# Side-chain swaps in a nanobody against a HicB family antitoxin

The target is a type II toxin-antitoxin system HicB family antitoxin from Alphaproteobacteria.

Target sequence: MSRYVALIDGKAGAYGVVFPGLPGCTAMGTTMDEALANAAEALRDWAEATEESGTKIPAPRPLELLRRDAEVKRALAEGASLATVPLVRETGKPVKANLSIDSGVLAAMDEEARRRNLTRSAFVEMLARTMLTRVA

Starting nanobody, numbered sequentially along the chain: QVQLQESGGGLVQAGGSLRLSCAASGYTDSIFAMGWYRQAPGKEREFVAAIDNRGKTYYADSVKGRFTISRDNAKNTVYLQMNSLKPEDTAVYYCAARGYYSPSAQYWGQGTQVTVSS

Predicted structure:
Amino acid sequence: MSRYVALIDGKAGAYGVVFPGLPGCTAMGTTMDEALANAAEALRDWAEATEESGTKIPAPRPLELLRRDAEVKRALAEGASLATVPLVRETGKPVKANLSIDSGVLAAMDEEARRRNLTRSAFVEMLARTMLTRVA
Amino acid sequence: QVQLQESGGGLVQAGGSLRLSCAASGYTDSIFAMGWYRQAPGKEREFVAAIDNRGKTYYADSVKGRFTISRDNAKNTVYLQMNSLKPEDTAVYYCAARGYYSPSAQYWGQGTQVTVSS
């Protein structure tokens, strides 16, 4: 799974995210978590649009090379932070998976899913997307 | 180089409405998002609203449901419709823009005063 380095900056109420080397791939959010979630969506959309235009998406650049980039250095000096964001490609093809989960945990998951008007599967997928993005 | 020009500020009664405009000119191809910040006397500048190049909108909690940001791409102009105004909305409102390579606002207007009388 490819992970792309992003720059994030801001304060509570207004965070922005850009991906060095991916022109036009940007996101915002009012919290850090929201901005990174929106950044994952933006990255997915950017990659799809780039491929639809016939252009190969660039491979992720190593962090050490990015730290030498003048624009990245400027952003870091101005208080930006680095994050990594996975490119998760949606195929649109759901598959069945069998899981063994502690019964108490599963009950709590189902209750939270119901509160959000989500099926168990949709809730699990939402959790996975959140954790894959936020681990950066 | 991007220049931002605000308009539409003024004096309005509490409960009233006002519409701000911000026109961008110059090298506008580099702009990914435009929006509004505000600064009241004695306070730090704070985020109000923004709209990005995908059309997604963002609002500070203090203005959600009352303010609406929109964009006219043909004119590189964003609008801030401010409804149900309160005295605490009194501030200088700045248009701001972010480029593709910066996670923070890079370009700023000179500001327009909004004053909400009680």

All structures and outcomes here are computed predictions, and none has been tested by experiment.

## The surface around target Met28 and Thr26

The first mutant combines A33G in CDR1 with R98W in CDR3. Binder Ala33 grazes target Met28, while Arg98 hydrogen-bonds to the backbone of target Ala27. The modelled interaction gets much stronger, and this mutant becomes the current lead. Binder Trp98 and Asp52 now rest against Met28 as Ala50 eases away, and binder Phe32 and Tyr100 gain target Val18 and Thr26, respectively. The indole plausibly suits the nonpolar methionine, although neither swap is tested alone.

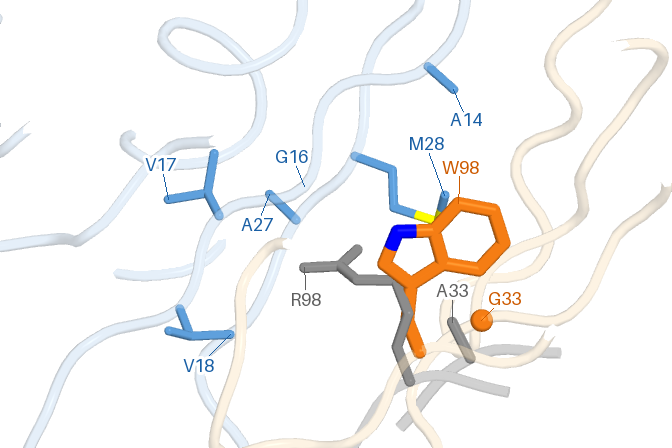
R98W and A33G near target Val18, Ala27 and Met28, with old side chains gray, new ones orange and target residues blue. Dashes in these pictures mark polar contacts in a single prediction; the text goes by what most predictions agree on, which may be fewer bonds.

Next, A50R, D52E and Y101E alter binder Ala50 and Asp52, both beside target Met28, and Tyr101, which skims target Val18 and Glu71. The modelled interaction weakens. Arg50 hydrogen-bonds to target Thr26 and Glu101 meets Glu71, but the nanobody shifts, and its Lys56 loses target Asn38 and Glu41. Crowding near Met28 or repulsion between the glutamates may contribute.

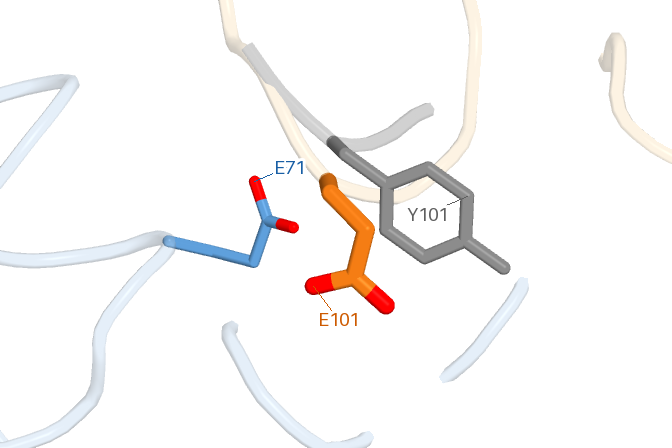
Y101E beside target Glu71.

## CDR3 and the target strands

G33Y, D52S and P103M change two binder neighbors of target Met28, along with Pro103, which lies against target Leu7, Ile8 and Asp9 and shares a backbone hydrogen bond with Gly16. The result is a much weaker modelled interaction. No reliable pose emerges, so contacts cannot explain the loss.

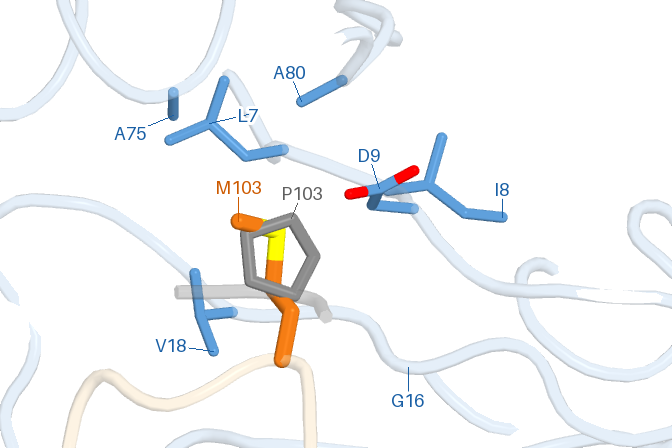
P103M near target Leu7, Ile8, Asp9 and Gly16.

Y100F removes the hydroxyl from a binder ring touching target Gly24 and Thr26, while Q106P replaces a residue with no stable partner. This pair weakens the modelled interaction. Phe100 contacts target Val18, Pro23 and Thr26, but binder Pro103 loses target Ile8 and its bond to Gly16, suggesting that CDR3 sits less well.

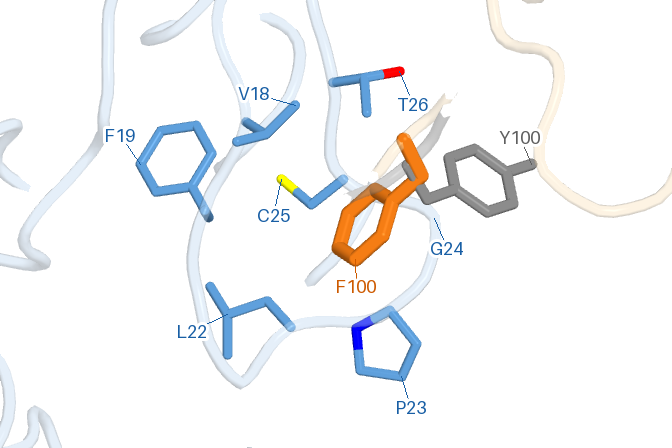
Y100F among target Val18, Pro23, Gly24 and Thr26.

## CDR2 and the target's acidic helix

Another mutant carries K56R, Y58A and Y59L. Binder Lys56 bonds to target Asn38 and Glu41, Tyr58 covers target Met28, Gly29, Thr30 and Glu34, and Tyr59 only brushes Thr30. The modelled interaction becomes much weaker, with no dependable placement. Losing the broad ring at position 58 is one possible cause.

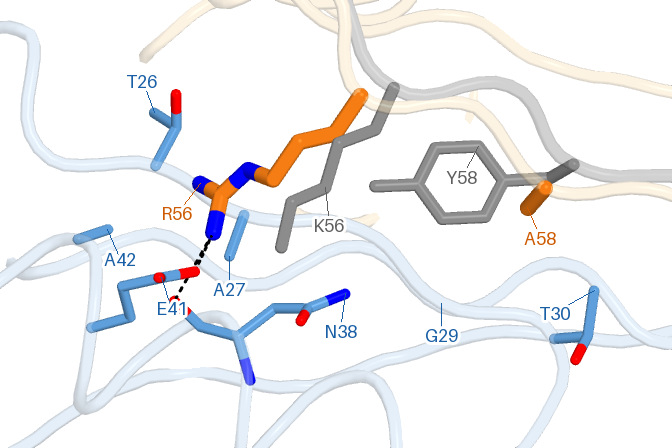
Y58A and K56R near target Gly29, Thr30, Asn38 and Glu41.

Binder Arg54 forms salt bridges with target Glu41 and Asp45. R54N replaces it, alongside K56H at the neighboring salt bridge and P103F at the contact with target Leu7 to Asp9. The modelled interaction is far weaker and the pose uncertain. Reduced positive charge facing the acidic helix could matter, as could losing the proline.

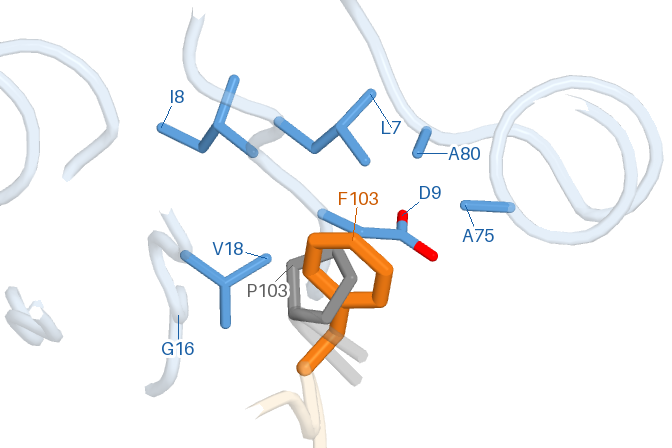
P103F near target Leu7, Ile8, Asp9 and Val18.

R54V, K56T and P103S put small side chains at the same helix-facing and strand-facing positions. Again the modelled interaction weakens sharply, leaving no trustworthy pose. Excess bulk therefore seems an insufficient explanation for both mutants, which share the loss of two charges and the proline ring.

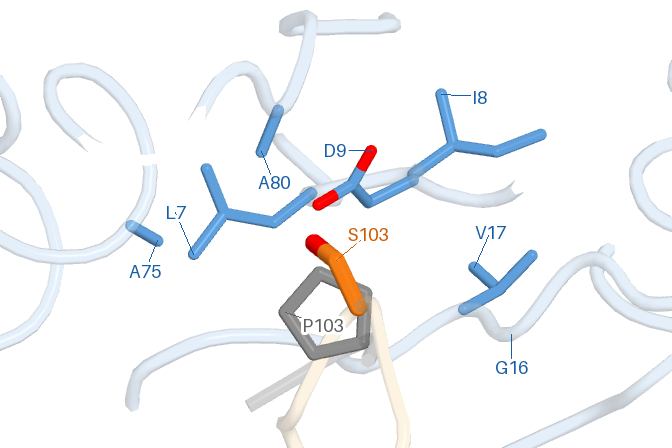
P103S, laid onto the current lead's pose, near target Leu7, Ile8, Asp9 and Gly16.

## The loops around target Val18 and Gly24 to Thr30

F32S, Y58N and S102P replace binder Phe32, which spans target Val18, Thr26 and Met28; Tyr58, which also covers Met28; and Ser102, which grazes target Val18 and Glu78. A much weaker modelled interaction follows. The pose is unresolved, but removing both rings probably leaves Met28 poorly covered.

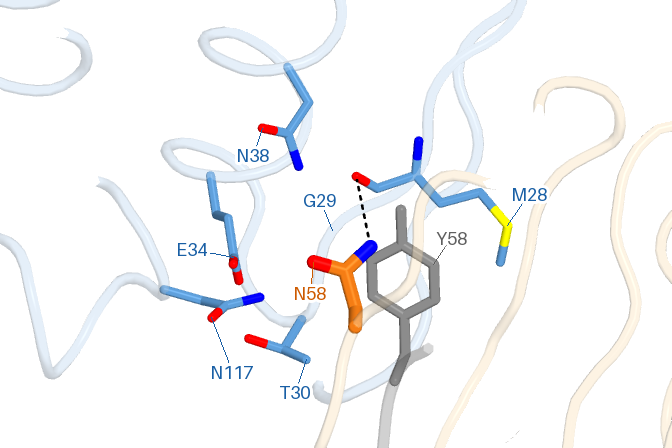
Y58N near target Met28, Gly29, Thr30 and Glu34.

F32H changes the same phenylalanine, joined by N53Y at a faint contact with target Thr26 and R54K at the salt bridges to target Glu41 and Asp45. The modelled interaction gets weaker. His32 keeps only Thr26, Lys54 keeps only Asp45, and Tyr53 adds just glancing contacts. Both reduced nonpolar contact and the missing bridge may count.

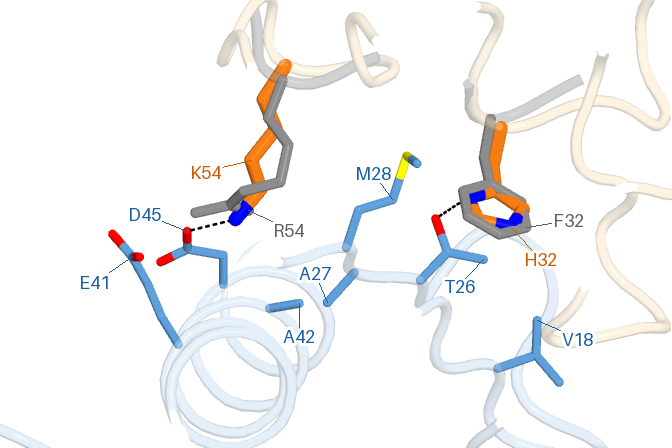
F32H and R54K with target Val18, Thr26, Met28, Glu41 and Asp45.

In CDR3, G99I and Y100M replace a glycine that skims target Val18 and a tyrosine resting on target Gly24 and Thr26. The modelled interaction strengthens, and both swaps enter the current lead. Ile99 has no persistent target contact and Met100 retains only Gly24, so the contacts do not explain the gain.

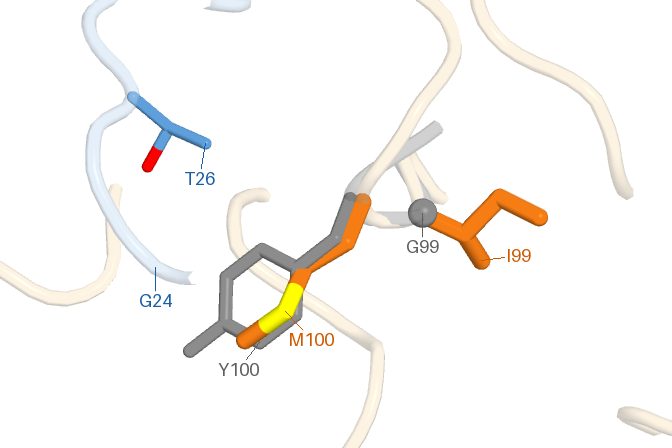
Y100M and G99I near target Gly24 and Thr26.

F32Y, N53M and Y58R then alter the binder rings flanking target Met28 and the asparagine near target Thr26. In the current lead, Tyr58 also hydrogen-bonds to target Asn38 and the Met28 backbone. The modelled interaction turns much weaker, and no pose is convincing. More polar groups may suit the methionine's surroundings poorly.

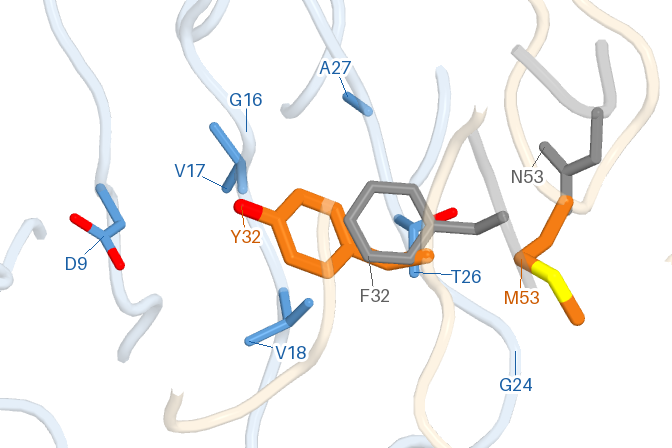
F32Y and N53M near target Val18, Gly24, Thr26 and Ala27.

F32T shrinks the binder side chain spanning target Val18, Thr26 and Met28, and Y101D replaces a tyrosine now lying against target Glu71. Together they weaken the modelled interaction. Thr32 reaches only Thr26, while Asp101 brings negative charge close to Glu71, and either could be costly.

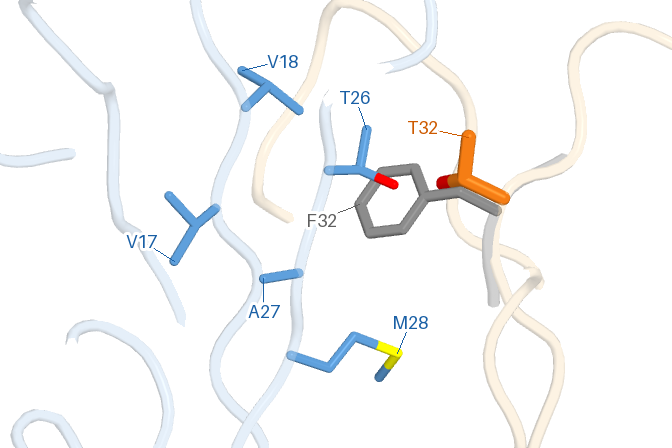
F32T facing target Val18, Thr26 and Met28.

G33A restores the starting alanine where glycine grazes target Met28. It comes with Y58F, at the tyrosine bonded to target Met28 and Asn38, and Y101S, opposite target Glu71. The modelled interaction gets stronger, and the current lead takes all three swaps. Binder Ala33 and Ala50 settle against Met28, Phe58 still covers target Met28 to Thr30, and Ser101 keeps Glu71. Closer nonpolar packing may outweigh the hydrogen bonds lost at binder positions 56 and 58.

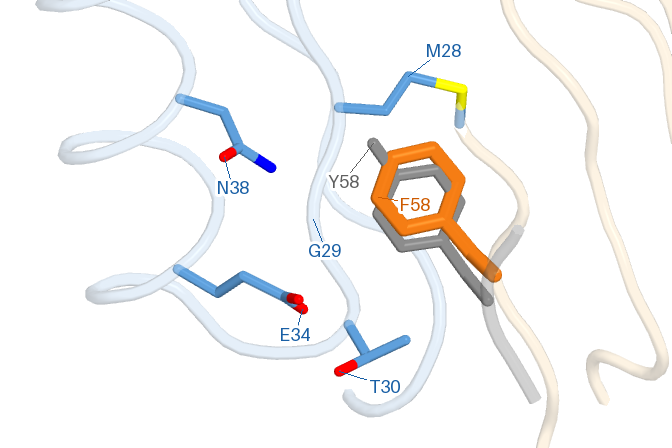
Y58F with target Met28, Gly29, Thr30, Glu34 and Asn38.

## The target strands and the helix bearing Glu71

S101R and P103L enlarge the binder serine touching target Glu71 and the proline seated on target Leu7 to Asp9 and Gly16. The modelled interaction comes out much weaker. Arg101 merely brushes target Arg74. Leu103 reaches target Val17 and Val18 but lacks the Gly16 backbone bond, and binder Ser104 loses Asp9. The added nonpolar contact apparently cannot offset these losses.

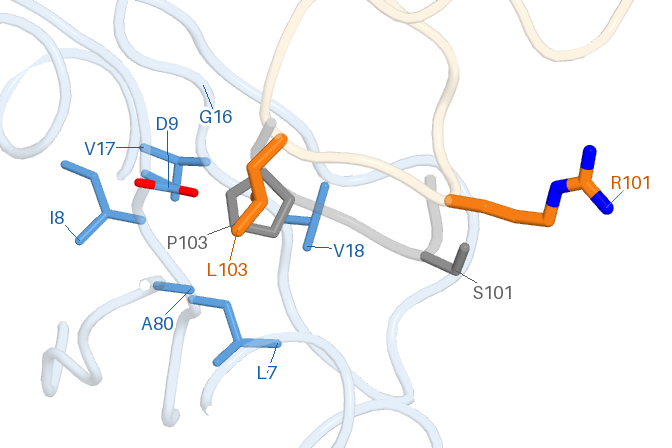
P103L and S101R with target Leu7, Asp9, Gly16 and Val18.

N53H, F58Y and P103G change a light contact with target Gly24 and Thr26, the ring over target Met28 to Thr30, and the same proline. This mutant has a weaker modelled interaction. His53 gains a hydrogen bond to the Gly24 backbone, and Tyr58 covers the same residues as phenylalanine. Gly103 keeps the Gly16 bond but loses proline's packing, suggesting that the bond alone is insufficient.

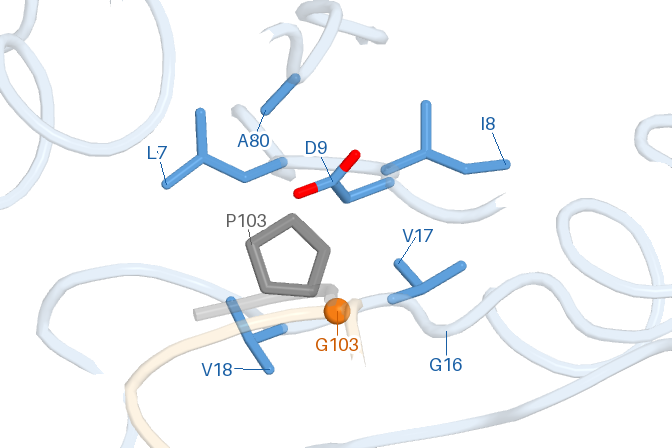
P103G near target Leu7, Ile8, Asp9 and Gly16.

F32Y, F58R and S102I replace both binder phenylalanines on target Met28 and the serine skimming target Val18 and Glu78. The modelled interaction weakens. In a shifted pose, Tyr32 hydrogen-bonds to the backbone of target Ala27, Arg58 bonds to target Asn38, and Ile102 meets target Pro20 and Glu71. Binder positions 32 and 33 lose Met28, and Phe47 leaves target Gly13 and Ala14, which may cost more than the new bonds return.

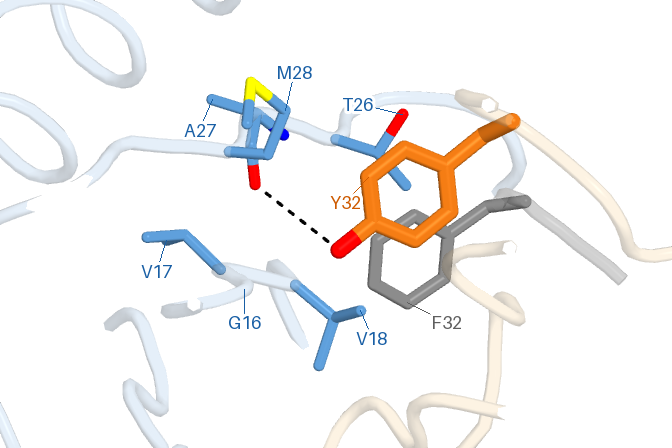
F32Y near target Val18, Thr26, Ala27 and Met28.

## The whole interface

The best design is the lead produced by G33A, Y58F and Y101S. It differs from the start by Y58F, R98W, G99I, Y100M and Y101S, and its modelled interaction is much stronger.

Final sequence: QVQLQESGGGLVQAGGSLRLSCAASGYTDSIFAMGWYRQAPGKEREFVAAIDNRGKTFYADSVKGRFTISRDNAKNTVYLQMNSLKPEDTAVYYCAAWIMSSPSAQYWGQGTQVTVSS

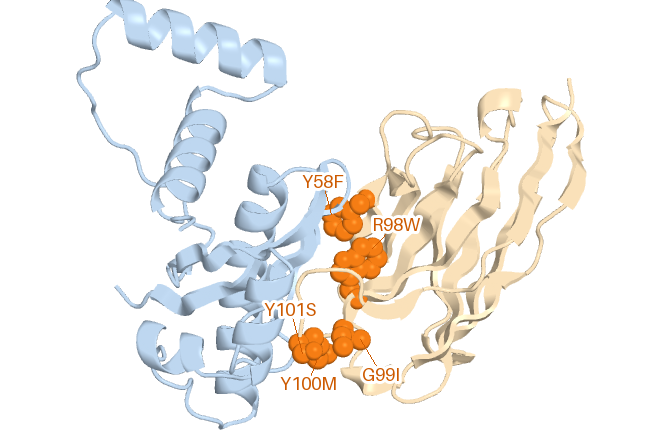
The final complex, with the target pale blue, the binder pale orange and side chains that differ from the start as orange spheres.

Because every mutant combines swaps, preferences at single positions remain inferences. The predictions favor a largely nonpolar enclosure of target Met28, formed by binder Phe32, Phe58 and Trp98 with the smaller Ala33, Ala50 and Asp52. They also favor positive Arg54 and Lys56 facing the target's acidic helix at Glu41 and Asp45, and Pro103, which combines packing on target Leu7 to Asp9 with a backbone bond to Gly16. Binder Ile99 with Met100 is favored for reasons the contacts leave open, and neutral Ser101 fits beside target Glu71.

The predictions disfavor mutants that replace binder Phe32 or Pro103, disturb the Arg54 and Lys56 pair, remove the ring at position 58, or put either charge at position 101. Extra hydrogen bonds do not appear to repay lost packing around target Met28 or along the neighboring strands.